# Minibinder design against an MqsR family toxin

The target is a type II toxin-antitoxin system MqsR family toxin from the Terrabacteria group.

Target sequence: MVSEEEVVQFLKEVKKLIGEGKWDFIPRKKNLKGLAELGLTIPLAKREILSLALKHYDRGPLEDKDRPGQIWEFIKNIEMQEAYIKLKINQQGCVCISFHPSNGPKTLPFAQDKEE

Starting binder sequence: SLADASPETRRLFAAWLNENFGPGAADSLEQGDVKRYLERRAAARAARGQRPYFSEEDFRELEELVQSGGLFEIFLAQLRKTA

All structures and binding outcomes here are computed predictions, not measurements.

Round 1. E19->N/F21->I/R48->K ranks worse than the starting design. In the starting binder's helix 1, E19 hydrogen-bonds to target T41 and F21 rests against target P27 and L32, while R48 in helix 3 only grazes target Q92. The variant cannot be placed reliably on the target, so its contacts are unknown and no single mutation can be blamed.

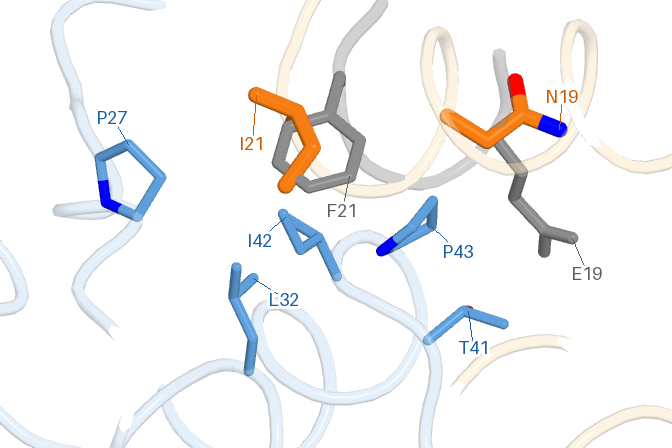
F21->I and E19->N near target P27, L32, T41, I42 and P43, with old side chains gray, new ones orange and target residues blue. These views use one predicted model apiece and draw its polar contacts as dashes; only those that persist from model to model count as bonds in the text.

Round 2. P52->D comes out ahead in the prediction and becomes the running best. The binder's loop proline has no steady contact, and the aspartate sits near the like charge of target D24, so direct contacts do not explain the gain. Removing proline may let the loop resettle: binder Y53 gains a hydrogen bond to target N90 and gives up contacts with I26, D64 and R67.

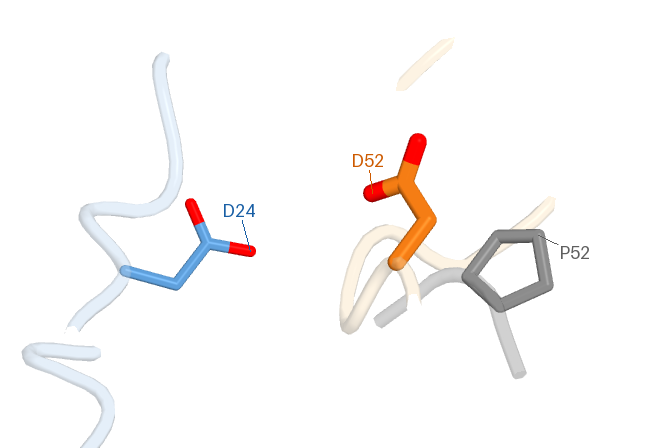
P52->D beside target D24.

Round 3. I74->T is predicted to diminish binding. In binder helix 5, isoleucine packs against target L32 and K33, which the smaller, polar threonine hardly reaches. This patch appears to need nonpolar bulk. Binder E19 also loses its hold on target T41 and P43.

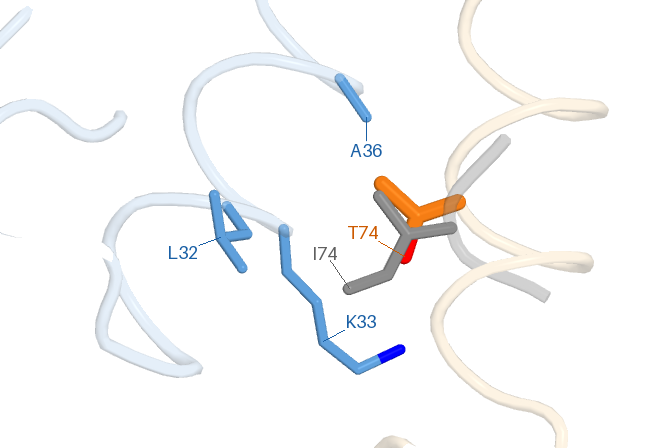
I74->T with target L32, K33 and A36.

Round 4. E19->K ranks worse than the running best. The binder's glutamate hydrogen-bonds to target T41 and lies against T41 and P43, whereas lysine only brushes P43. Lysine cannot accept a hydrogen bond as a carboxylate does, which may account for the loss.

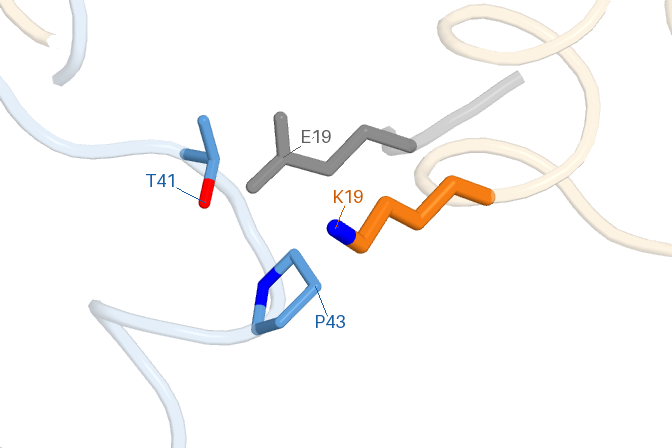
E19->K with target T41 and P43.

Round 5. Q78->R leaves the ranking about the same and is not kept. From binder helix 5, both side chains pack on target A36 and hydrogen-bond to the L40 backbone. Arginine seems to do the same job, with no evident benefit from its charge.

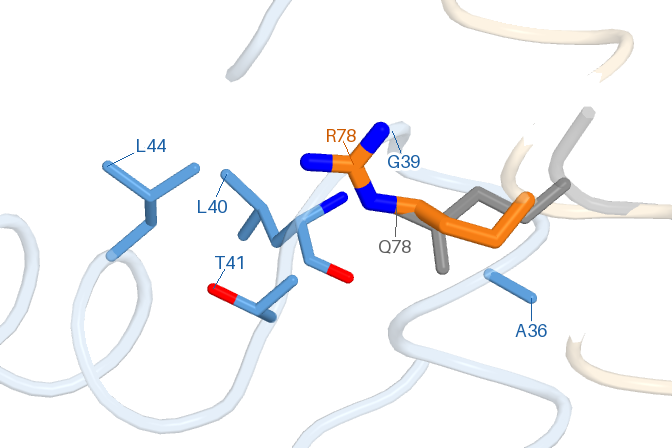
Q78->R with target A36, G39, L40, T41 and L44.

Round 6. Q78->Y is predicted to boost binding and joins the running best. Tyrosine gives up the bond to the target's L40 backbone but spreads across A36, G39, L40 and T41. A broad ring probably covers this surface better than glutamine or arginine. Nearby, binder K81 trades its hydrogen bond to the target's E37 backbone for one to target Q81.

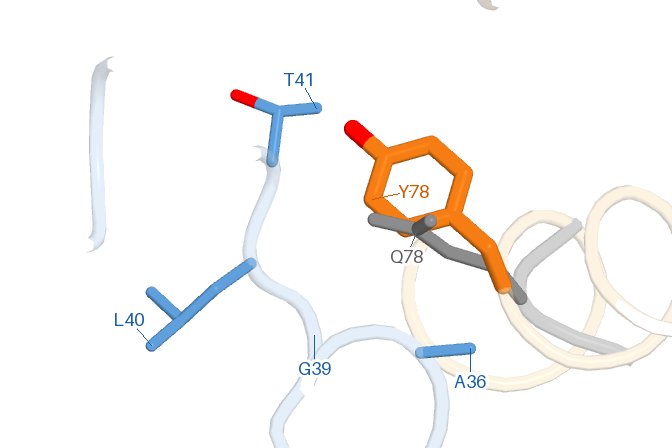
Q78->Y with target A36, G39, L40 and T41.

Round 7. N20->Q/Q50->E/F54->S ranks better, and all three mutations are carried forward. In binder helix 1, Q20 keeps the asparagine's packing on target T41 and I42 and its bond to the I42 backbone. Loop position 50 has little contact before or after. Further along the loop, F54 packs on target P27, while S54 hydrogen-bonds to target D24 through both backbone and side chain. Binder R45 also gains bonds to the target's G21 and W23 backbone. This polar network could explain the gain, but no mutation is tested alone.

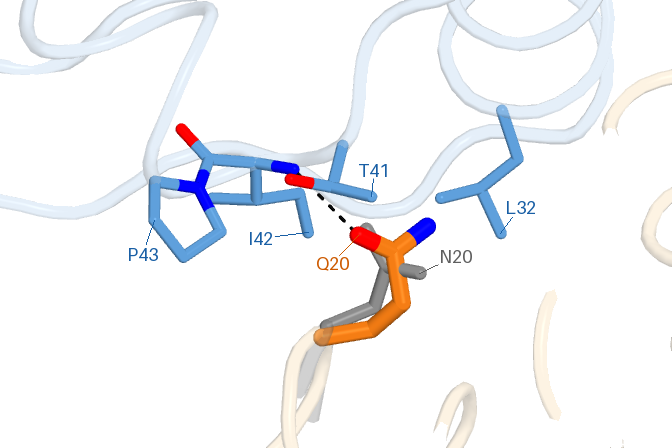
N20->Q with target L32, T41, I42 and P43.

Round 8. Y53->F/L71->F/I74->V falls far behind in the prediction. In the binder's loop, F53 still packs on target D24, Q92 and G93 and adds V95, but lacks tyrosine's contacts with K22 and W23 and its backbone bond to D24. In helix 5, F71 reaches further onto target L32, and V74 retains L32 and K33. Binder S54 loses its side-chain bond to D24. The disturbed loop may matter, though the three effects cannot be separated.

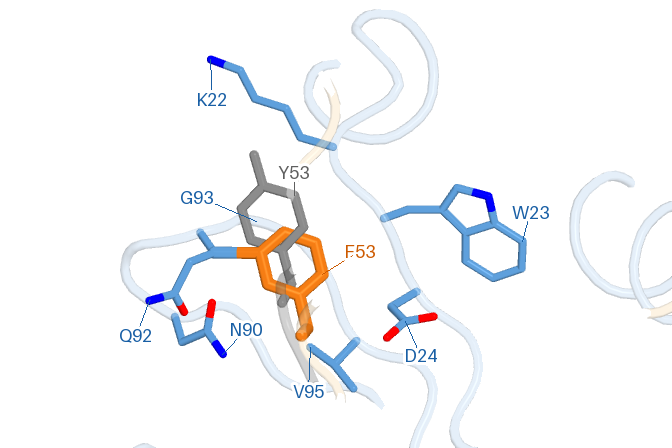
Y53->F with target K22, W23, D24, N90, Q92, G93 and V95.

Round 9. With R45->Y, the design ranks worse. From binder helix 3, arginine forms a salt bridge with target D24 and hydrogen-bonds to the G21 and W23 backbone. Tyrosine bonds to and packs on D24, but the pose shifts and binder Y53 leaves target K22 and W23. A neutral ring apparently cannot replace arginine's charge and multiple hydrogen-bond donors.

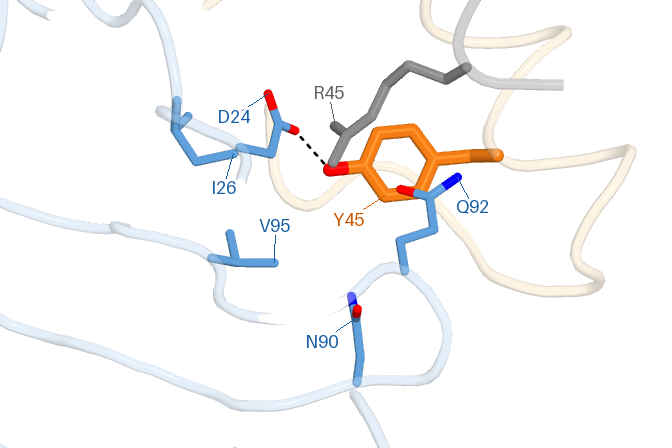
R45->Y with target D24, I26, N90, Q92 and V95, the old binder laid onto the new pose.

Round 10. Y53->G is predicted to diminish binding. Glycine preserves the binder's backbone bond to target D24 but loses the packing on K22, W23, D24, Q92 and G93. The side chain therefore seems to contribute in its own right, and glycine may also loosen the loop.

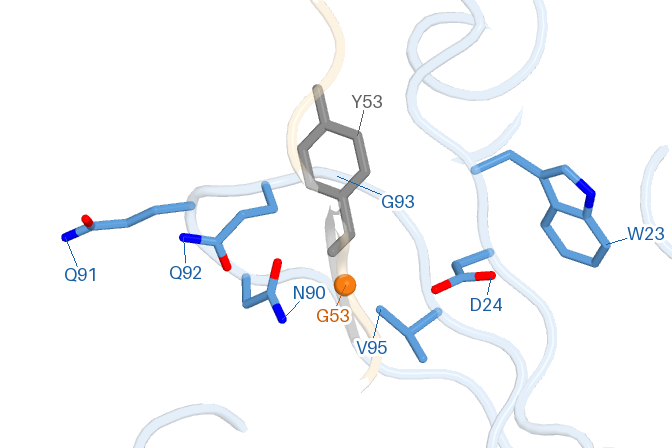
Y53->G with target W23, D24, N90, Q91, Q92, G93 and V95.

Round 11. L71->F on its own comes out behind in the prediction. The binder's leucine scarcely meets target L32, and phenylalanine packs against it, so the contacts do not explain the decline. The drop is smaller than in round 8, suggesting that the other mutations there add to the cost.

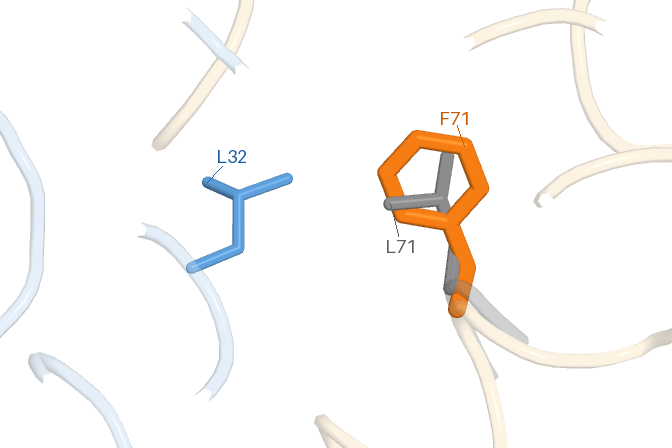
L71->F beside target L32.

Round 12. R51->K ranks worse despite keeping the charge. The binder's loop arginine hydrogen-bonds to target Q91, whereas lysine leans on Q92 instead. Binder R45 also loses its bonds to the target's G21 and W23 backbone. Arginine's reach and bonding geometry may help hold this region in place.

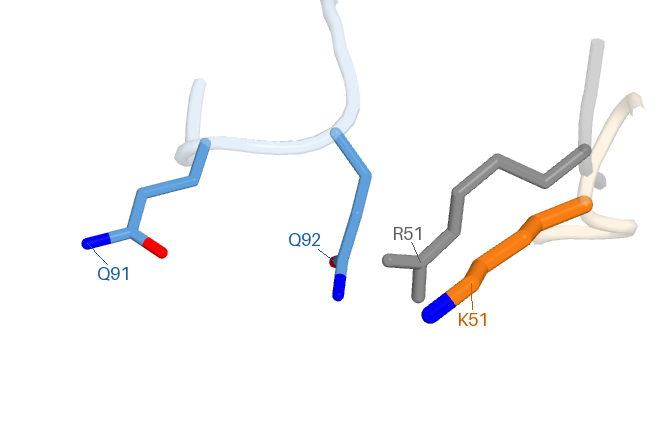
R51->K with target Q91 and Q92.

Round 13. F21->T/E50->R/L71->F ranks far worse. Binder T21 loses phenylalanine's packing on target L32, R50 loses glutamate's faint touch on target G21, and F71 again meets L32. The pose shifts, and binder R45 releases the target backbone. L71->F is already unfavorable alone, and any further cost cannot be divided between the other two mutations.

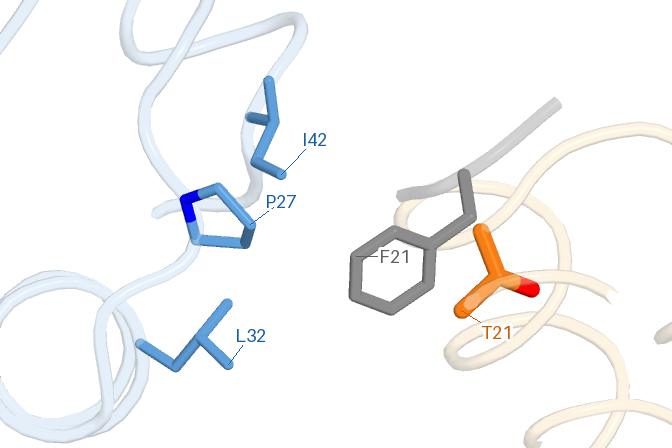
F21->T with target P27, L32 and I42.

Round 14. E61->I is predicted to diminish binding. In binder helix 4, both residues pack on target R28, but only glutamate hydrogen-bonds to the K29 backbone. An acidic side chain probably suits this basic stretch better than a hydrocarbon. Binder F59 also loses contact with target P27.

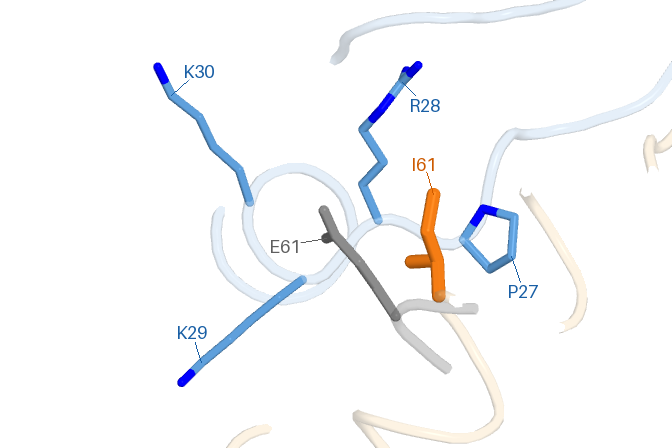
E61->I with target P27, R28, K29 and K30.

Round 15. Q20->F/F21->L/I74->Q comes out far behind in the prediction. The mutations replace the binder side chain that bonds to the target's I42 backbone, along with two that pack on target L32. No dependable pose emerges, so the new contacts and each mutation's share of the loss are unknown.

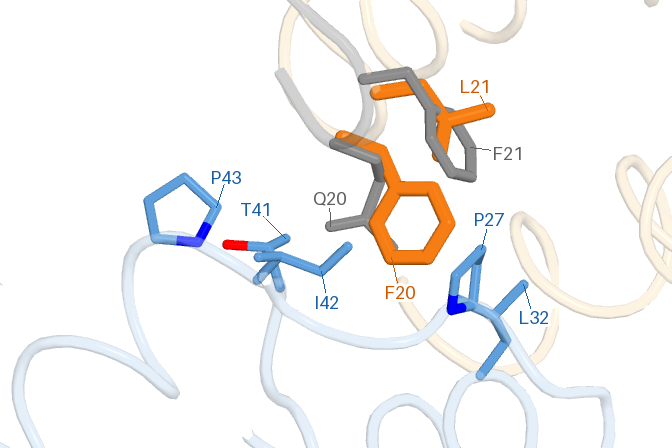
Q20->F and F21->L with target P27, L32, T41, I42 and P43, the variant laid onto the earlier design's pose.

Round 16. T82->V makes no real difference to the ranking, and threonine stays. At the end of binder helix 5, these similarly shaped residues both rest on target G39, suggesting that the hydroxyl matters little.

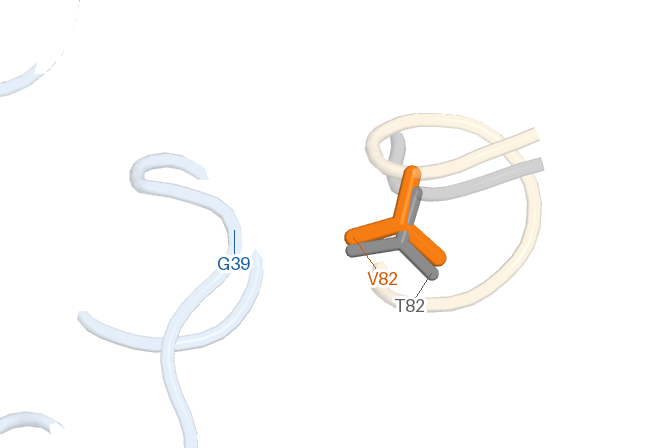
T82->V beside target G39.

Round 17. L65->F ranks far worse. In binder helix 4, leucine packs on target K29, and phenylalanine adds K33. Elsewhere, however, binder Q20 loses its packing on target I42, R45 its bond to G21, and Y53 its contact with K22. The larger ring may gain local contact at the expense of the overall fit.

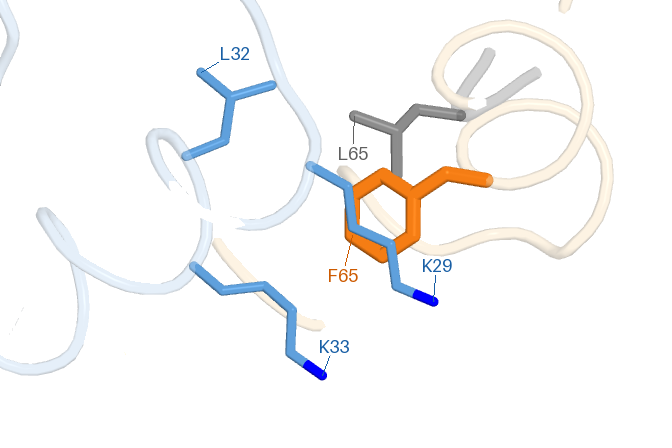
L65->F with target K29, L32 and K33.

The best design overall is the one from round 7, carrying N20->Q/Q50->E/P52->D/F54->S/Q78->Y. It ranks far better than the starting design, and its interface is predicted with confidence.

Final binder sequence: SLADASPETRRLFAAWLNEQFGPGAADSLEQGDVKRYLERRAAARAARGERDYSSEEDFRELEELVQSGGLFEIFLAYLRKTA

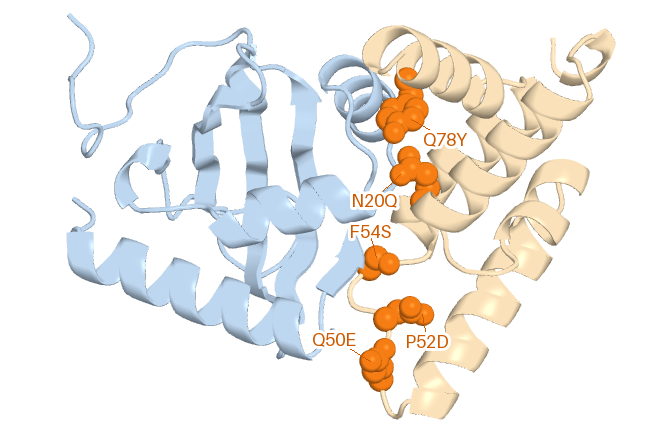
The final complex, with the target pale blue, the binder pale orange and side chains that differ from the start as orange spheres.

Around target D24, the predictions favor a polar network with aromatic cover. Binder R41 and R45 supply salt bridges, S54 adds hydrogen bonds, and Y53 lies across target K22, W23, Q92 and G93. Beside them, arginine at binder position 51 reaches target Q91, and aspartate is preferred to proline at 52 despite its charge.

Along target L32 to P43, the modelled interface relies on nonpolar packing from binder F21 and I74, a broad ring at 78, and hydrogen bonds from E19 and Q20. Near target R28 and K29, it favors glutamate at binder position 61 and leucine at 65. Position 82 accepts threonine or valine.

The predictions argue against lysine at binder positions 19 or 51, tyrosine at 45, glycine at 53, isoleucine at 61 and threonine at 74. They also disfavor enlarging L65 or L71 to phenylalanine, even though each ring adds contact with the target.